# A minibinder against an AbiEii/AbiGii family nucleotidyl transferase

Target, an Actinomycetes toxin family protein: MEIGPVVHLDDVAGGKVEALFTRAEVRDLIDVDALLNAGRFTRERLLDLASSRDLGFDHAVFAQMLSALELYPDDEFLAYGLSERDVHRLRSRFYDWQSELSDK

Starting binder, 78 residues: NKKEEMMIRVLKELWEKVEKVAESGDEEEAKEALKAAKEFVEEVENSSGDFFFKLMIRLEVYMVIHELNKLLAEMAMQ

Predicted complex (target, then binder):
Amino acid sequence: MEIGPVVHLDDVAGGKVEALFTRAEVRDLIDVDALLNAGRFTRERLLDLASSRDLGFDHAVFAQMLSALELYPDDEFLAYGLSERDVHRLRSRFYDWQSELSDK
Amino acid sequence: NKKEEMMIRVLKELWEKVEKVAESGDEEEAKEALKAAKEFVEEVENSSGDFFFKLMIRLEVYMVIHELNKLLAEMAMQ
């Protein structure tokens, strides 16, 4: 079985992080969290991919955009099929990431 | 509410500056706009008002900052 080009998968991942960075909607949060949970990408790799696609990408600005989580009640995430437990874990992971980025 | 209307007006002015910079390619205008955006974020954070409204404004200003960073980086490549 032939493996598809790694560049294509990287392009998709970079695009998802860029969407989160530029608009920070519920779907963007869910998509990026799914990329990390799938085990194919680390936080650092996702940031590198976003930086390579977007000359304006900035870790500190990205950290600030993660505060968008506070705009969205759980129901918005549940509408995408996540359980309440899924949403709790998603919020925890993003807040941890935000804290890590803000300390640097 | 008049404070909220003022914040929206300032945000609109910032986006107009971004558009002007994108058309002109003027690096000094971009830096001035960036400084104005960062100062406005601080003003919003320090102001009294509804938490969620202020958060929405801050996120929009960070979108402005992102676009200005992008424009400045593009200018540096020329």

The binder's third helix lay across target helix residues F21, R23 and V61 to L71, and a target loop spanning D54 to D58. All structures and binding outcomes came from computer models, not measurements. Each trial altered the baseline, the best design up to that point.

## Trial 1: F52M+K70E

Binder F52 grazed target E70 and L71, and binder K70 skimmed the target loop. Relative to the baseline, the pair was predicted to bind far worse. No reliable pose emerged. Placing a negative charge near target D54 may have contributed.

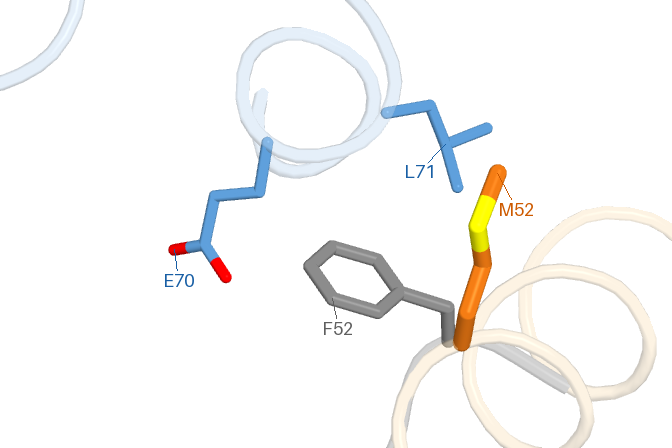
F52M overlaid on the baseline pose near target E70 and L71, with the old side chain gray, the new one orange and target residues blue. Each close-up shows one of several predicted models, with close polar atoms joined by dashes; a bond that most other predictions lack is treated as absent in the text.

## Trial 2: S48P+R58T

Binder S48, in a loop, had no lasting contact, while binder R58 brushed target Q64 and S67. The variant was expected to engage the target much less tightly than the baseline. Its placement was uncertain. Threonine lacks arginine's reach and suits helices poorly, though proline could also have disturbed the loop.

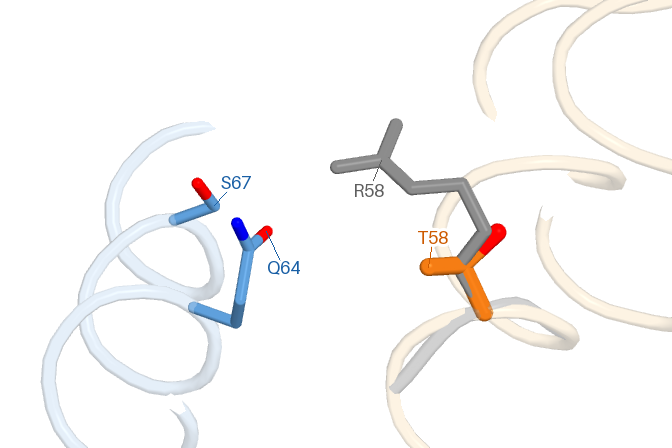
R58T overlaid on the baseline pose near target Q64 and S67.

## Trial 3: L59F+M77H

Binder L59 nestled against target M65, A68 and L71, and binder M77 rested on target L55. Judged against the baseline, these changes greatly diminished predicted binding. The model found no convincing arrangement. Phenylalanine may have crowded a patch that fitted leucine, or histidine may have been too polar.

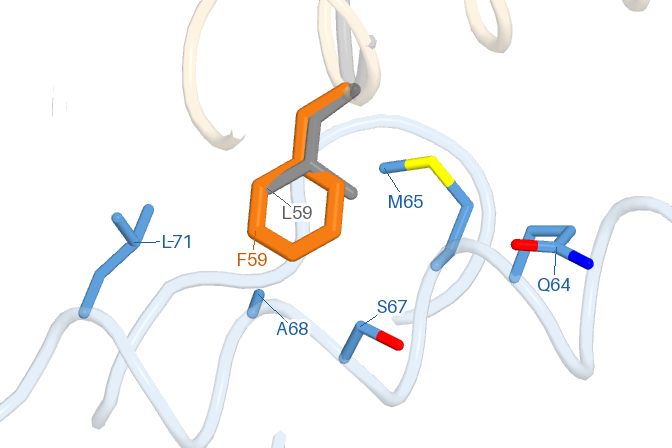
L59F overlaid on the baseline pose near target M65, A68 and L71.

## Trial 4: Y62K+A73S

Binder Y62 covered target V61 and Q64, and binder A73 met target L55. This variant probably bound far worse than the baseline, according to the model. It had no dependable pose, perhaps because both changes put polar groups against hydrophobic side chains.

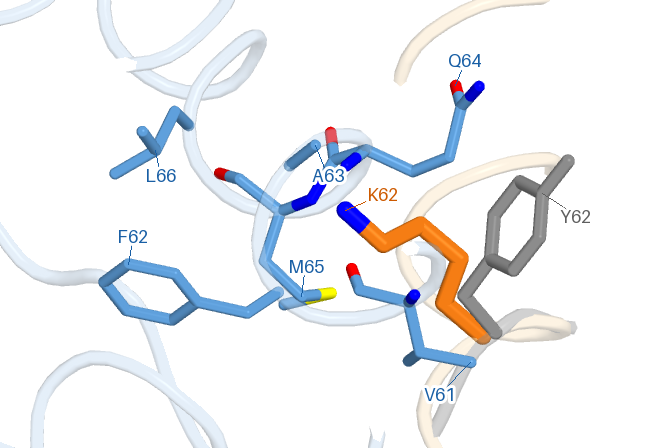
Y62K overlaid on the baseline pose near target V61 and Q64.

## Trial 5: F52R+M56E

Binder F52 made only glancing contact with target E70 and L71, while binder M56 leaned on L71. The binder bearing both changes was predicted to engage the target much more tightly, and became the baseline.

Binder R52 packed against target L71 and hydrogen-bonded to its backbone, and binder E56 kept the contact methionine had made. Long charged side chains can pack with their stems while their tips stay solvated. The new bond plausibly helped, but neither change was tested alone.

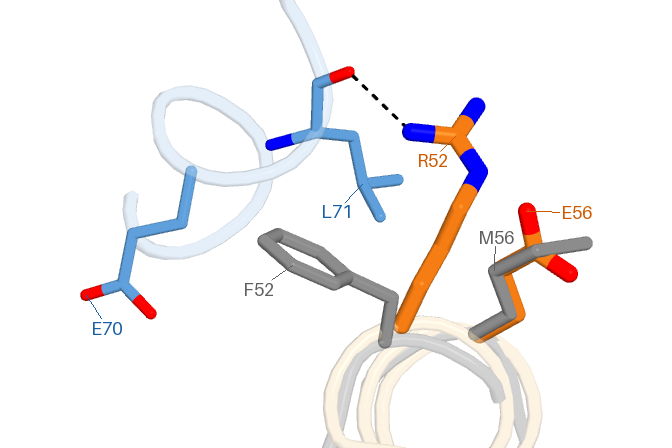
F52R+M56E beside target E70 and L71.

## Trial 6: E56W+Y62W+M77Y

Binder E56 touched target L71, binder Y62 lay over target V61 and Q64, and binder M77 met target L55. The three aromatic replacements sharply reduced computed binding against the baseline. No trustworthy pose resulted, possibly because the added bulk kept the helix from seating.

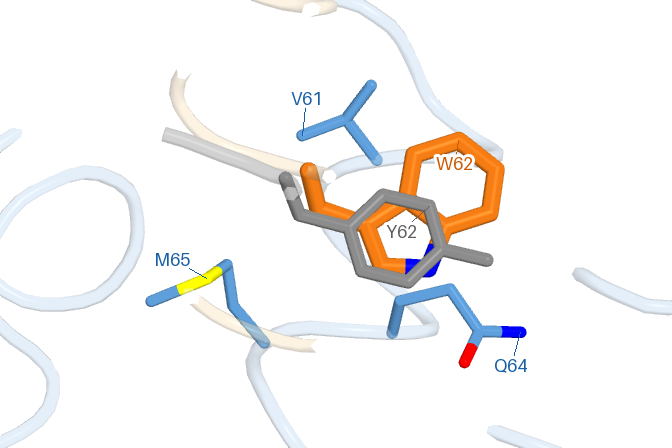
Y62W near target V61, Q64 and M65.

## Trial 7: N1S+F51E+R58E

Binder N1 made no steady contact, F51 packed against target E70, and R58 lightly touched target Q64 and S67. Relative to the baseline, predicted binding was far worse. The pose was unresolved. Two new carboxylates near target E70 could have been repelled, and an aromatic contact was given up.

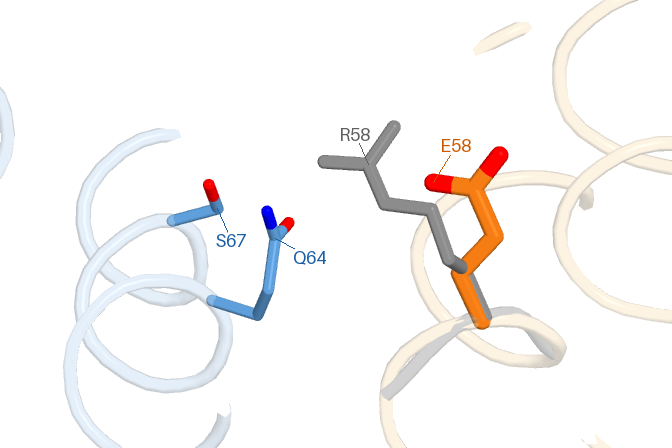
R58E overlaid on the baseline pose near target Q64 and S67.

## Trial 8: F51K+L59Y+I65Y

Binder F51 lay against target E70, binder L59 against target M65, A68 and L71, and binder I65 just reached target V61. The variant was modelled as engaging much less tightly than the baseline. It could not be placed reliably. Tyrosine may have been too large for position 59, though the other changes were also suspects.

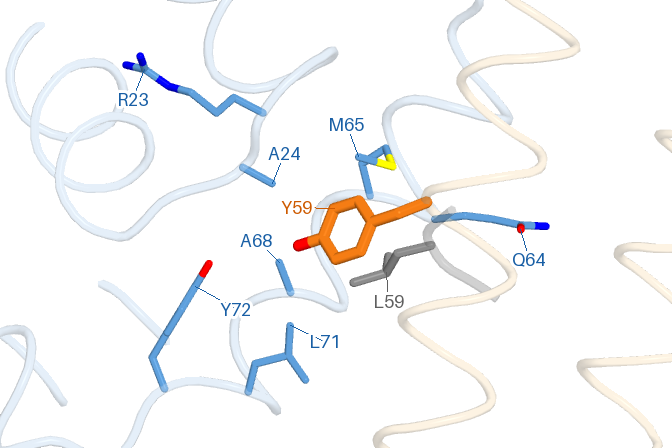
L59Y near target M65, A68 and L71.

## Trial 9: E45D+L59F+N69D

Binder E45 had no regular target partner, L59 occupied its hydrophobic patch, and N69 skimmed target L55, G56, D58 and V61. Against the baseline, the set greatly weakened predicted binding. No clear pose formed. Besides the bulk at 59, aspartate at 69 may have repelled target D58.

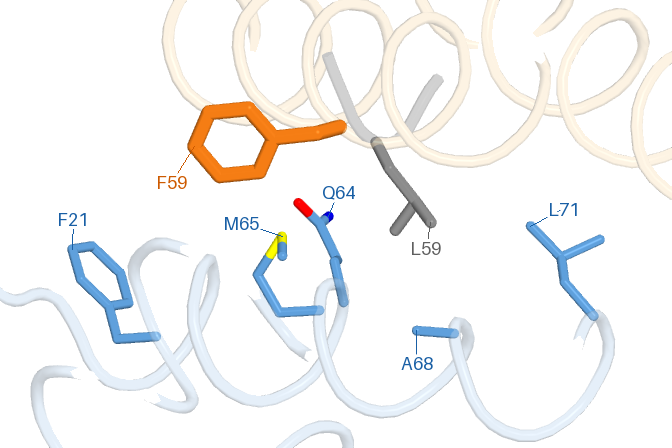
L59F near target M65, A68 and L71.

## Trial 10: Y62A+A73V

Binder Y62 packed against target V61 and Q64, and binder A73 against target L55. The pair was expected to bind far worse than the baseline. Binder V73 still met target L55, but binder A62 only grazed target V61, Q64 and M65. Losing the ring's broad surface was the likelier cause.

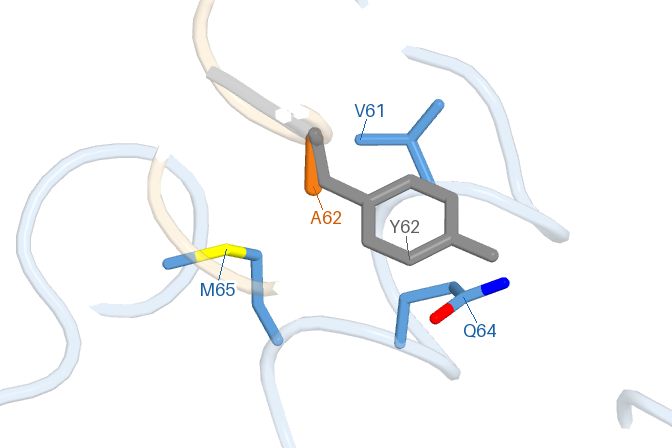
Y62A near target V61, Q64 and M65.

## Trial 11: L59F+E74K

Binder L59 contacted target M65, A68 and L71, whereas binder E74 scarcely reached target L55. This binder was predicted to engage much less tightly than the baseline. Its pose was indeterminate. L59F had now fared badly with three different sets of companions, suggesting a size limit, although it was never isolated.

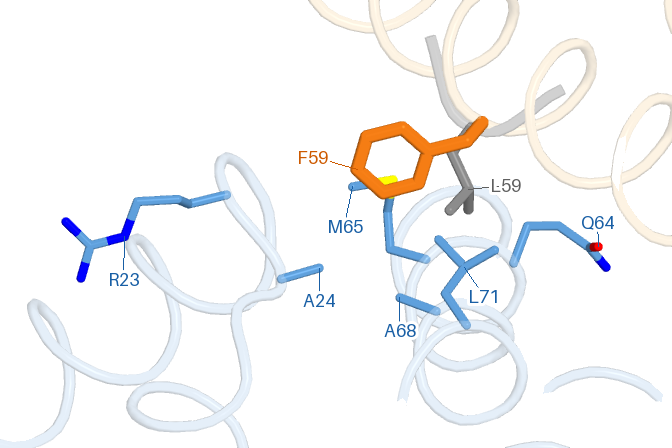
L59F beside target M65, A68 and L71.

## Trial 12: R52W+L55R+E56L

Binder R52, L55 and E56 all packed against target L71, with R52 also bonding to its backbone and binder L55 also touching target E70. Judged against the baseline, the changes caused a large drop in computed binding. No credible pose remained. Replacing the whole cluster probably disrupted both its packing and its hydrogen bond.

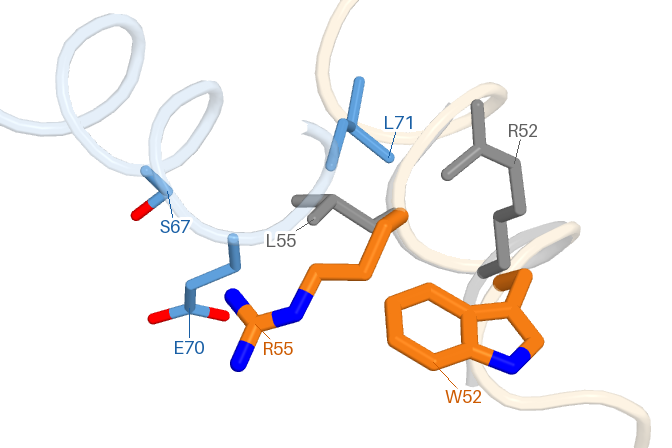
L55R+R52W overlaid on the baseline pose near target S67, E70 and L71.

## Trial 13: E29A+M63R+N69R

Binder E29 had no persistent contact, M63 rested on target M65, and N69 skimmed the target loop. Relative to the baseline, the trio was predicted to bind better, and it was carried forward.

Binder R63 kept the M65 contact and hydrogen-bonded to the backbone of target T22 and R23. Binder R69 bonded to the backbone of target G56 and F57, packed against G56 and D58, and formed a salt bridge with D58. Binder L55 also gained contact with target S67, while binder A29 made none. The arginines likely helped by reaching backbone carbonyls and an acidic side chain, but their shares could not be separated.

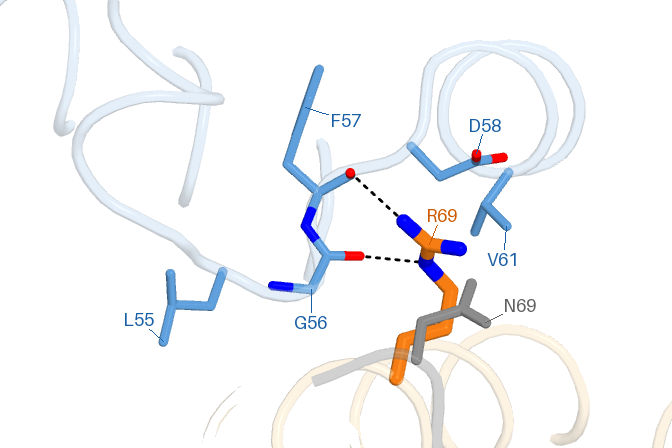
N69R beside target G56, F57 and D58.

## Trial 14: R58N+Y62H+I65M

Binder R58 now hydrogen-bonded to target Q64, binder Y62 covered target V61 and Q64, and binder I65 grazed V61. The variant was expected to engage far less tightly than the baseline. Binder H62 kept both partners, but N58 and M65 of the binder had no steady contact, and R69 lost both backbone bonds. The changes may have shifted the helix enough to loosen its hold on the target loop.

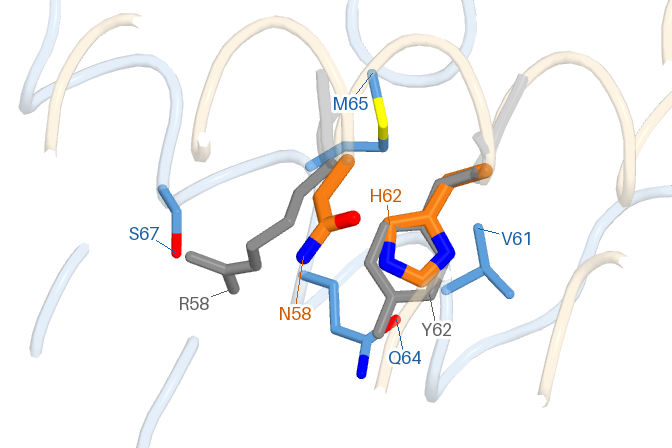
Y62H+R58N near target V61, Q64 and S67.

## Trial 15: M6E+F51P+R58Q

Binder M6 had no stable target contact, F51 packed against target E70, and R58 bonded to target Q64. Compared with the baseline, these changes diminished predicted binding. None of the new residues held a contact. Glutamine may have been too short to replace arginine, and proline offered no aromatic face to E70.

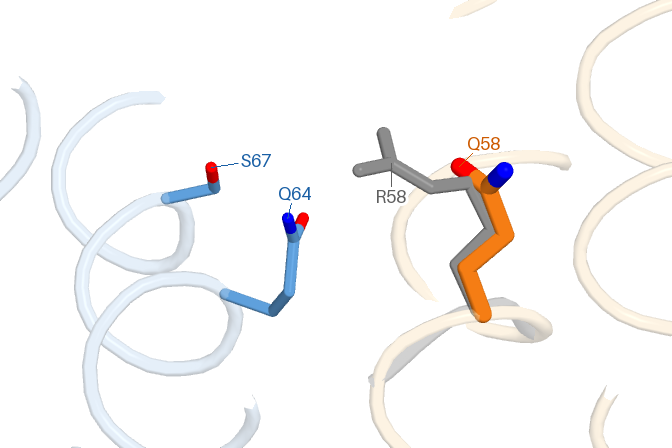
R58Q near target Q64 and S67.

## Trial 16: S48P+E67Q+M77L

Binder S48 and E67 made no lasting contacts, and binder M77 rested on target L55. The model indicated that this variant bound better than the baseline, and it was kept.

Binder P48 and Q67 remained without partners, and L77 only brushed target L55, so the contacts did not explain the gain. Proline's acceptability here cast more suspicion on R58T in trial 2, though the background differed.

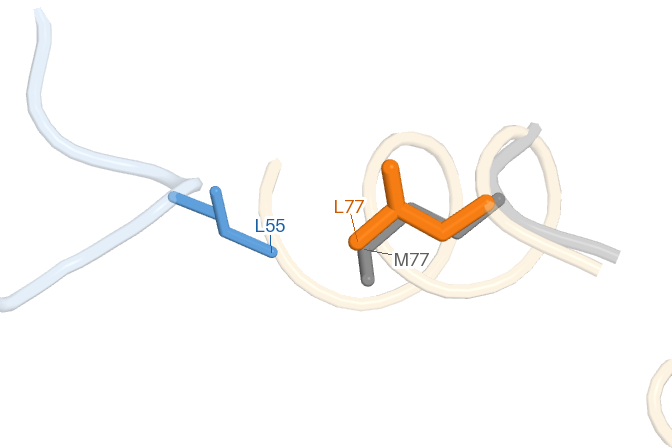
M77L beside target L55.

## The resulting design

The best design came from trial 16 and carried E29A+S48P+F52R+M56E+M63R+E67Q+N69R+M77L. It had a confidently modelled interface and was predicted to bind far better than the start.

Its sequence: NKKEEMMIRVLKELWEKVEKVAESGDEEAAKEALKAAKEFVEEVENSPGDFRFKLEIRLEVYRVIHQLRKLLAEMALQ

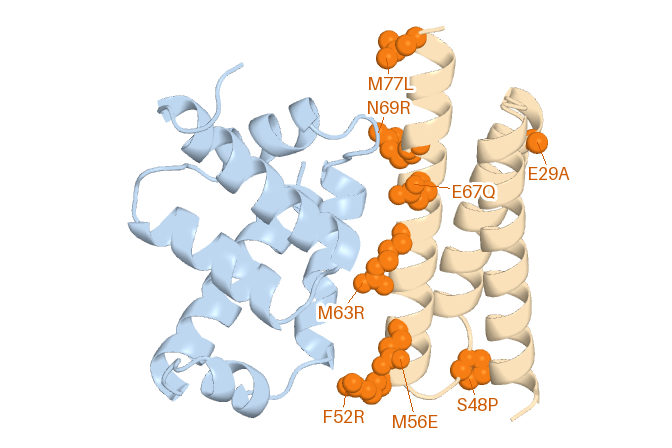
The whole final complex, with the target pale blue, the binder pale orange and side chains differing from the start as orange spheres.

## What the target wants

The predictions favored a helix with a closely fitted center. Binder L55 and L59 supplied aliphatic packing around target L71, with L59 also meeting M65 and A68. Binder Y62 laid its ring over target V61 and Q64, and binder F51 covered target E70. Binder H66, never varied, packed against target F21, D54 and G56 and hydrogen-bonded to D54. Small binder A73 met target L55.

Around that center, the models favored long hydrogen-bond donors. Binder R52 reached the backbone of target L71, R58 reached target Q64, R63 the backbone of target T22 and R23, and R69 the target loop backbone and D58. Binder position 56 accommodated glutamate against target L71.

The predictions argued against aromatics at binder position 59, replacing the tyrosine at 62, shortening the arginine at 58, and placing acids at 51, 58, 69 or 70 on this acidic site. Every trial combined changes, so these preferences remain inferences from groups of substitutions.